# Mutations in a minibinder against bacterial TsaE

The target is TsaE, the bacterial tRNA threonylcarbamoyladenosine biosynthesis protein.

Target sequence: MTPFPRQHILPDEAGTMRLGAALAKGARGGDVLCLYGDLGAGKSVLARAYIRALCGADTEVPSPTFTLMQYYEAPKFDIIHADLYRLETLEEIIEIGLEERFDDALTLIEWPQRLGALLPAARLDISLTIDNDGSRLVRLVPHGQSWEGRCEHQ

Starting minibinder: MPKKGGQTKLLLKMPPERGFKVARLSFRVVLEYLEENPGDEEALEYLEYLIEIFIEYVKEVRRRARQ

Structure prediction before any mutation:
Amino acid sequence: MTPFPRQHILPDEAGTMRLGAALAKGARGGDVLCLYGDLGAGKSVLARAYIRALCGADTEVPSPTFTLMQYYEAPKFDIIHADLYRLETLEEIIEIGLEERFDDALTLIEWPQRLGALLPAARLDISLTIDNDGSRLVRLVPHGQSWEGRCEHQ
Amino acid sequence: MPKKGGQTKLLLKMPPERGFKVARLSFRVVLEYLEENPGDEEALEYLEYLIEIFIEYVKEVRRRARQ
């Protein structure tokens, strides 16, 4: 597997979709992907493309805004797509069982700021922004030994 | 292919001290969303599903309590 560049400048939404699908090729159970970015920056676009690459092009990937966690079956592991925006405490995050799955599921987390002390040491932080000209900057920051060699060196 | 409401589906397996807390949280979140978005059909469908699962949970708690 060729390591991913840490920065991607993408011209449009289709570029974000292609990046999501490309990242999915390296997916492993136990991966935690933390998605950061303002509303409209493409977090849901990236997550949907990622999930569809593993689960099938016609997979429905609705926002987990009010469901909190949604599960998808992939051949080797479950995928969890979570949105923590409406959770208020770490206790609530523990109650829904999200942390229990970090070791064996592949977890995509929107609004990871809510995790606080539960933020796993081994994770990929993905930051998405839209520049003034409409292009997208996506920045990848790997953390932990399980991510060594998966992204290019700085 | 998504399994609706992950933590909601697991509710049926939870002991009462956890299951009622998870149910309370799940209802709070979807109801708060619906207060802001009262006609959102996907959220209404999820609320119906959550109610159905919670009814089954109550039946299971009652079944366990019977002698």

The structures and the verdicts on stability in this document are all computed; none of them was measured.

## K3->R and E36->L

The first mutant combined K3->R, in the binder's N-terminal loop, with E36->L, on its second helix. It is predicted to destabilize the complex relative to the reference, here the starting design. K3 had formed a salt bridge with the target's E73, and E36 had formed one with the target's R86. Neither R3 nor L36 kept a steady contact with the target. Binder residue K13 picked up a salt bridge with E73, but Q7 lost its hydrogen bond to the backbone of T67. The likely cost is lost charge pairing, though the two mutations cannot be separated. The reference stayed as it was.

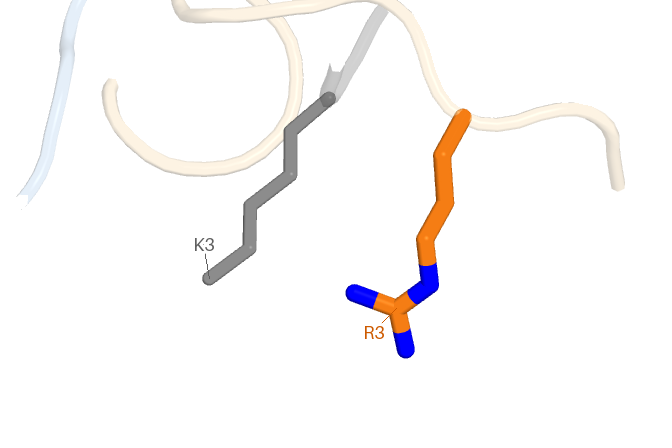
K3->R, with the old side chain in gray, the new one in orange and the target in blue; no target residue is close enough to be drawn. Only one of the repeated predictions is pictured each time, with dashes for its possible hydrogen bonds; a bond that most other predictions lack is treated as absent in the text.

## Q7->E, V29->I and E42->D

This mutant changed Q7 on the first helix, V29 on the second and E42 on the third. It is predicted to destabilize the complex, so none of the three mutations was kept. In the reference, the Q7 side chain hydrogen-bonded to the backbone of the target's T67. E7 lost that bond and merely sat near M69, Q70 and Y71. I29 touched the same target residues as V29 had (F66, L68 and R86), while D42 settled against F66. The missing hydrogen bond is the clearest loss and may have contributed, but three mutations came together.

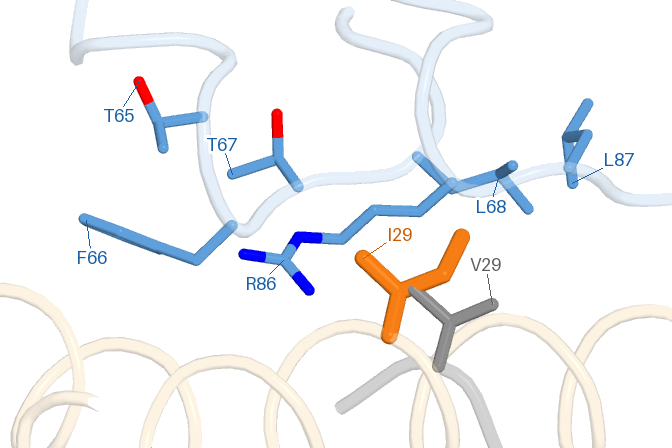
V29->I beside the target's T65, F66, T67, L68, R86 and L87.

## L25->K and E42->F

Here L25, on the second helix, became lysine and E42, on the third, became phenylalanine. The mutant is predicted to destabilize the complex severely, and the reference was retained. L25 had rested against the target's L68, L87 and E92. K25 kept only E92, now through a salt bridge. F42 found new contacts with P62 and F66, yet the binder shifted and R28 lost its salt bridge with E88. A plausible reason is that a charged side chain is a poor partner for the two target leucines, and that pairing with E92 did not make up for them.

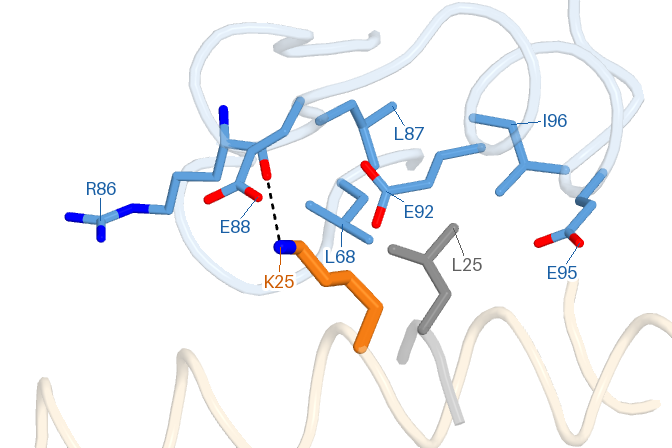
L25->K near the target's L68, R86, L87, E88, E92, E95 and I96.

## G6->A, K21->F and N37->H

The next mutant carried G6->A on the first helix, K21->F on the second and N37->H in the loop that follows it. It is predicted to stabilize the complex, and all three mutations were carried forward into a new reference. K21 had lain against the target's E95 alone, whereas F21 covered E92, E95 and I96. A6 gained contact with E73, and H37, like N37, touched nothing on the target. The binder also shifted, which let the backbone of M1 hydrogen-bond to E60 and brought P2 against P62. Added nonpolar surface at positions 6 and 21 may have helped, but no single mutation can claim the gain.

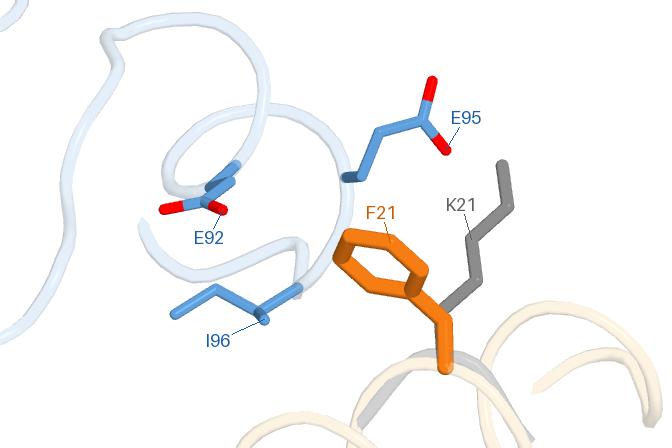
K21->F beside the target's E92, E95 and I96.

## R18->I and E42->D

This mutant replaced R18, near the start of the second helix, with isoleucine, and E42 with aspartate. It is predicted to destabilize the complex by a wide margin, so the reference held. The R18 side chain had hydrogen-bonded to the backbone of the target's E95, touched G97 and formed a salt bridge with E100; I18 was left only near E95. E42 had hydrogen-bonded to the backbone of S63 and rested on F66, and D42 lost both contacts. The binder shifted, and the N-terminal contacts with E60 and P62 disappeared. Isoleucine can offer neither charge nor a side-chain hydrogen bond, which probably explains part of the damage.

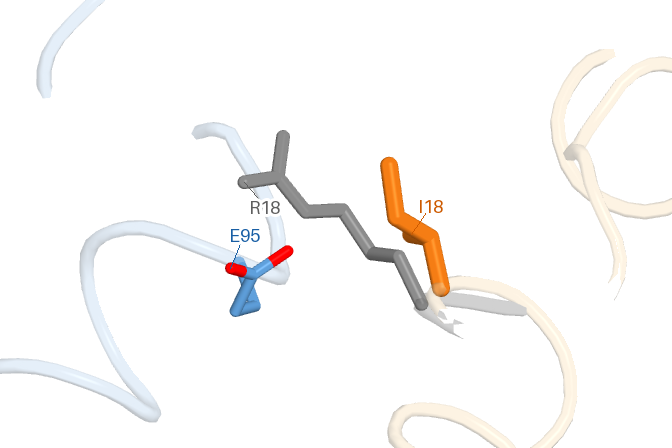
R18->I beside the target's E95.

## F21->K and L44->A

With F21->K on the second helix and L44->A on the third, the mutant is predicted to leave the stability of the complex about unchanged. The reference was not replaced, so F21 and L44 remained. F21 had covered the target's E92, E95 and I96, while K21 formed a salt bridge with E91. Residue 44 touched no target residue before or after. The binder shifted again, losing the contacts of M1, P2 and A6 but placing L25 against L68 and L87. This stretch of the target is rich in glutamates, so a positive charge may roughly offset the lost aromatic surface.

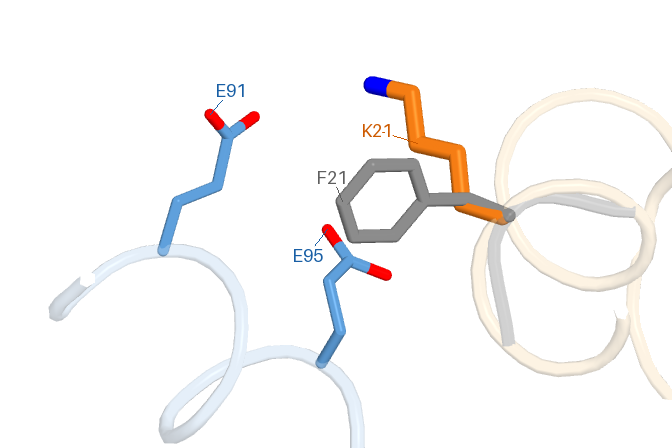
F21->K beside the target's E91 and E95.

## A6->M and K9->R

Both mutations here, A6->M and K9->R, lie on the first helix. The mutant is predicted to be neither more nor less stable in any clear way, and neither mutation was kept. M6 reached Y71 as well as E73, the one residue A6 had touched. K9 had formed a salt bridge with E73, but R9 made no steady contact. Elsewhere, K13 lost its salt bridge with D78. Extra nonpolar contact at position 6 may have balanced the lost charge pairs.

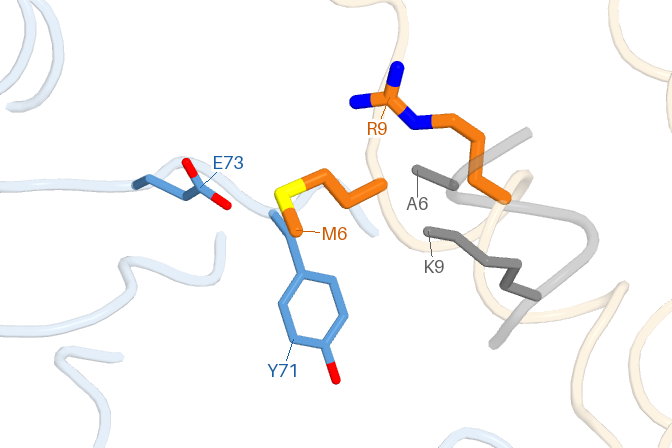
A6->M and K9->R beside the target's Y71 and E73.

## V22->W and A43->I

This mutant put larger side chains at V22, on the second helix, and A43, on the third. It is predicted to destabilize the complex, leaving the reference in place. The contacts at the mutated positions do not explain why: W22 touched M69 and I96 just as V22 had, and I43 stayed on F66 just as A43 had. The losses were nearby, where V29 left T67 and V30 left F66. Perhaps the added bulk fitted poorly, since it found no new partners.

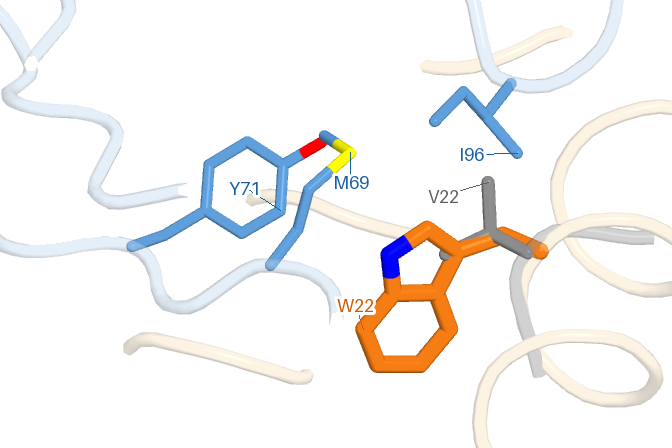
V22->W beside the target's M69, Y71 and I96.

## L25->M, E32->S and Y33->S

Three neighbors on the second helix changed together: L25->M, E32->S and Y33->S. The mutant is predicted to destabilize the complex strongly, and none of the mutations went forward. M25 kept E92 and added L68, so its own contacts did not shrink. S32 gave up a salt bridge with the target's R86, although it also removed a negative charge from near E88. S33 kept F66 but lost T65, and R28 lost its side-chain hydrogen bond to the backbone of R86. Serine is small and has no aromatic ring, so it is probably a weak substitute for tyrosine beside F66.

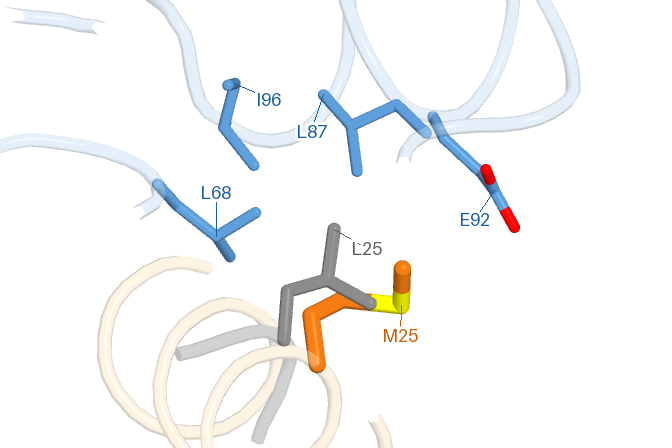
L25->M near the target's L68, L87, E92 and I96.

## Q7->F and Y57->F

This mutant joined Q7->F, on the first helix, to Y57->F, on the third. It is predicted to stabilize the complex, and both mutations were carried into a new reference. Q7 had touched the target's Q70 and Y71 and hydrogen-bonded to the backbone of Y71. F7 instead lay against L68, M69, Y71 and I96. Residue 57 touched nothing on the target in either form. R18 gained a salt bridge with E95, while K13 lost its own with D78. A nonpolar aromatic ring suits such a largely nonpolar patch, which may account for some of the gain, although Y57->F was not tested apart.

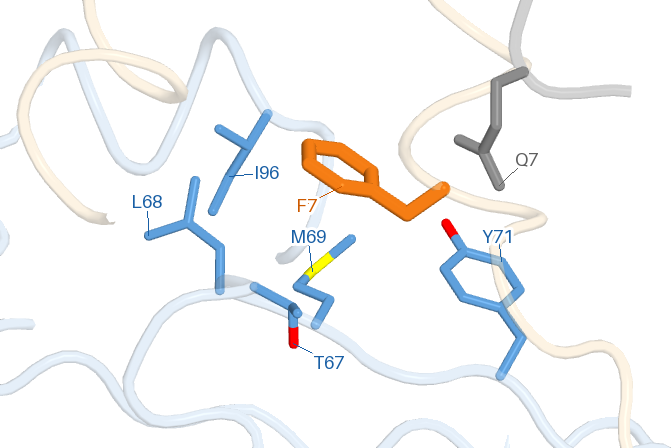
Q7->F beside the target's T67, L68, M69, Y71 and I96.

## L25->V and Y33->M

On the second helix, L25 became valine and Y33 became methionine. The mutant is predicted to destabilize the complex badly, so the reference kept both original residues. L25 had reached the target's L68, L87 and E92, but V25 touched only E92. Y33 had covered T65, F66 and R86, but M33 touched only F66. F7 also lost L68, M69 and I96. Valine is shorter than leucine and methionine lacks an aromatic ring, so both sites probably covered less of the target.

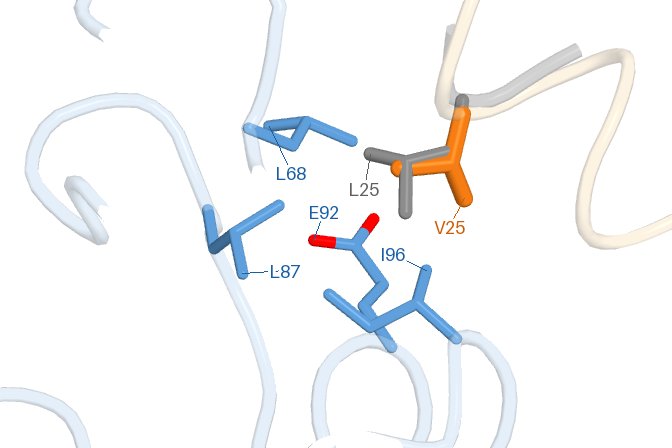
L25->V near the target's L68, L87, E92 and I96.

## Y33->D and E42->L

This mutant placed aspartate at Y33 and leucine at E42. It is predicted to destabilize the complex greatly, and neither mutation was kept. D33 formed a salt bridge with the target's R86 and still touched F66, but T65 was lost. L42 rested on F66, which E42 had only approached. The binder shifted, and F7 exchanged L68, M69 and Y71 for T67. The new charge pair evidently did not compensate, perhaps because aspartate lacks tyrosine's broad aromatic surface.

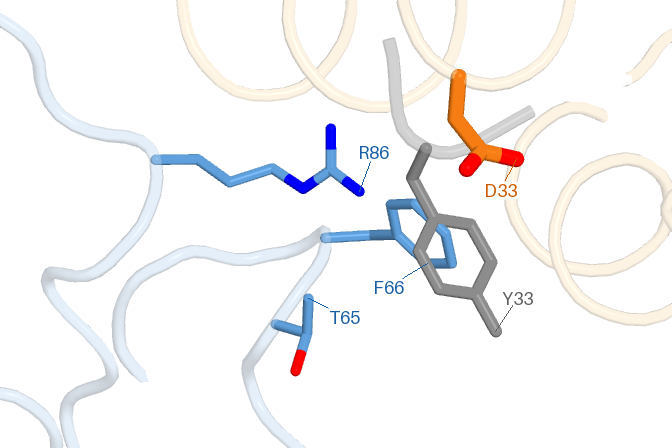
Y33->D beside the target's T65, F66 and R86.

## K4->R, Y33->Q and Y46->F

K4->R in the N-terminal loop, Y33->Q on the second helix and Y46->F on the third were tried together. The mutant is predicted to destabilize the complex by a large amount, and the reference was unchanged. K4 had formed a salt bridge with the target's E60, and R4 held no steady contact. Q33 hydrogen-bonded to R86 and stayed on F66 but lost T65. F46 kept the contacts of Y46 with F66 and T67. The binder shifted here too. Loss of the aromatic ring at 33 and of the charge pair at 4 are both reasonable suspects.

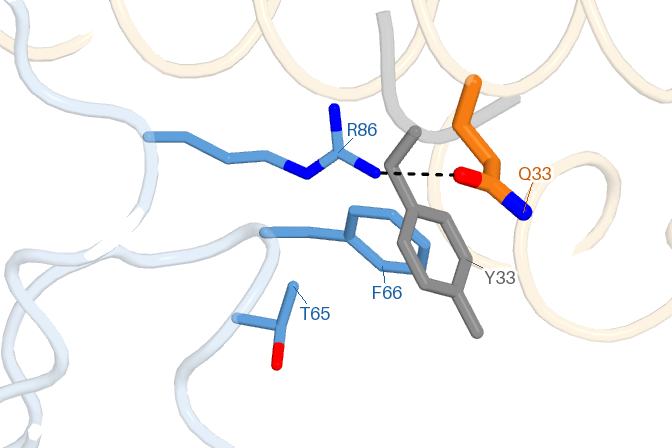
Y33->Q beside the target's T65, F66 and R86.

## K3->R and F21->K

This mutant paired K3->R in the N-terminal loop with F21->K on the second helix. It is predicted to destabilize the complex, so K3 and F21 stayed. K3 had shared a backbone-to-backbone hydrogen bond with the target's Y71 and touched Y71 and E73; R3 had only a salt bridge with E73. F21 had covered E91, E92 and E95, while K21 kept E95 alone. F7 also left L68, M69 and I96. Reduced contact at both mutated sites may explain the result, but their shares are unknown.

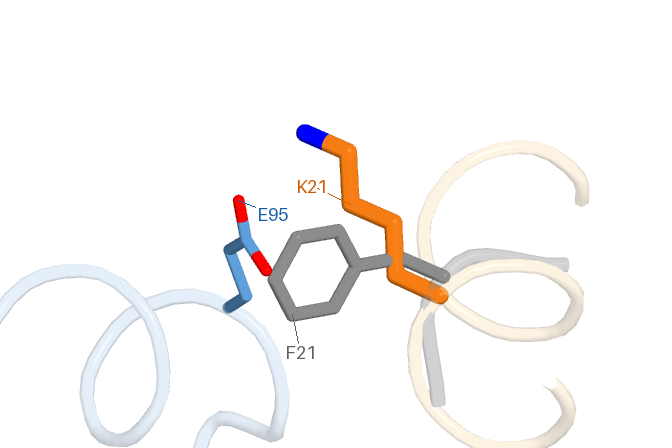
F21->K beside the target's E95.

## I51->A and I53->S

Both mutations in this mutant, I51->A and I53->S, fall on the third helix, away from the target. It is predicted to stabilize the complex, and both were carried into a new reference. Neither position touched the target before or after, so direct contacts cannot explain the gain. The binder did shift: P2 returned to P62, and K9 met Y71 and formed a salt bridge with E73, while F7 lost L68, M69 and Y71. Why the balance was favorable remains unclear.

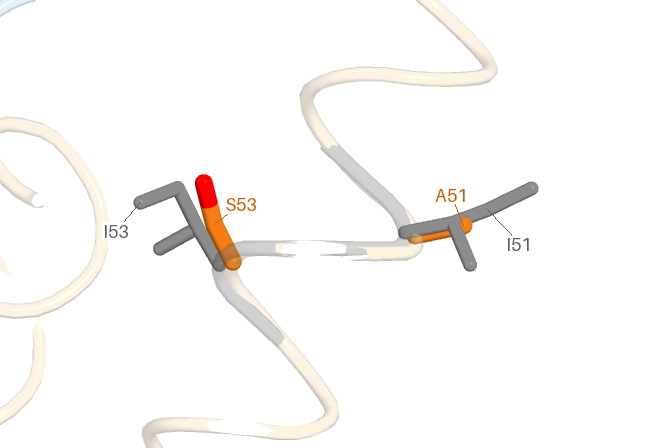
I51->A and I53->S; no target residue is close enough to be drawn.

## R18->K and R28->I

The last mutant changed two arginines on the second helix, R18->K and R28->I. It is predicted to destabilize the complex, and the reference was left intact. K18 kept the salt bridge with the target's E100 but lost the side-chain hydrogen bond to the backbone of E95. R28 had hydrogen-bonded to the backbone of R86 and formed a salt bridge with E92; I28 made no steady contact. E32 also lost its salt bridge with R86. The lost polar and charged contacts offer a likely reason, shared between the two sites.

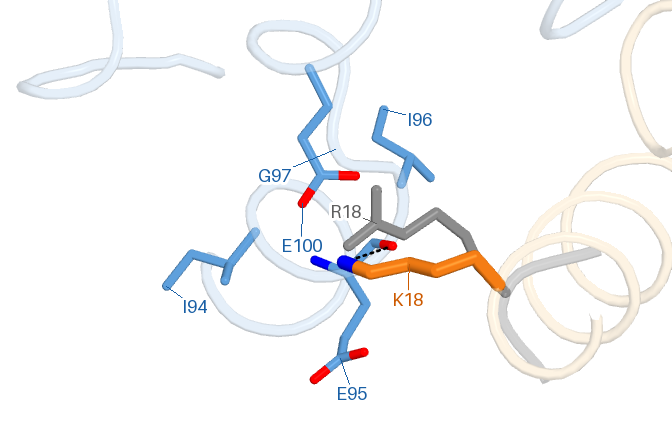
R18->K near the target's I94, E95, I96, G97 and E100.

## The final design

The best design overall is the one that gained I51->A and I53->S. It also carries G6->A, K21->F, N37->H, Q7->F and Y57->F, and it is predicted to form a far more stable complex than the starting design.

Final minibinder: MPKKGAFTKLLLKMPPERGFFVARLSFRVVLEYLEEHPGDEEALEYLEYLAESFIEFVKEVRRRARQ

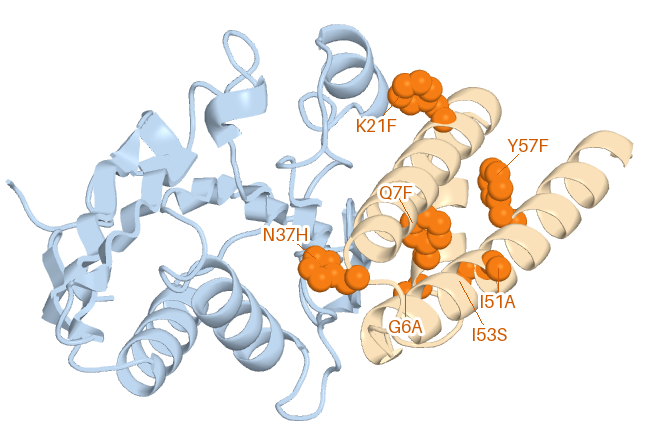
The whole final complex, with the target in pale blue, the binder in pale orange and the side chains that differ from the start as orange spheres.

## What this target wants from a binder

The predictions favor a second helix that combines nonpolar, aromatic and positively charged side chains. Position 33 wants tyrosine, which lies against the target's T65 and F66. Serine, methionine, aspartate and glutamine all appeared in strongly destabilized mutants, even when they gained a polar link to R86. Position 25 wants leucine, against L68 and E92; lysine, methionine and valine fared just as badly. Neither position was ever changed alone, so the evidence is consistent rather than conclusive.

Arginine is favored at 18, where it serves E95 and E100, and at 28, where it serves R86 and E92. Lysine at 18 kept only part of that role. Glutamates at 32 and 36 pair with the target's R86, although E32 also sits close to E88, a like charge. Position 21 is more forgiving: phenylalanine arrived with a gain, and lysine was neutral in one pairing and harmful in another.

Around the target's F66, the final design gathers V29, V30, Y33, E42, A43 and Y46. On the first helix, L10 and K13 lie against Y71 and F102, while K9 pairs with E73 and K13 with D78. F7 came in with a gain, but its contacts were later lost without a predicted penalty, so it is not a proven anchor.

The predictions advise against removing the leucine at 25 or the tyrosine at 33, stripping charge from the arginines, or adding bulk that finds no new partner. They also suggest that residues away from the target matter, for reasons the contacts do not reveal.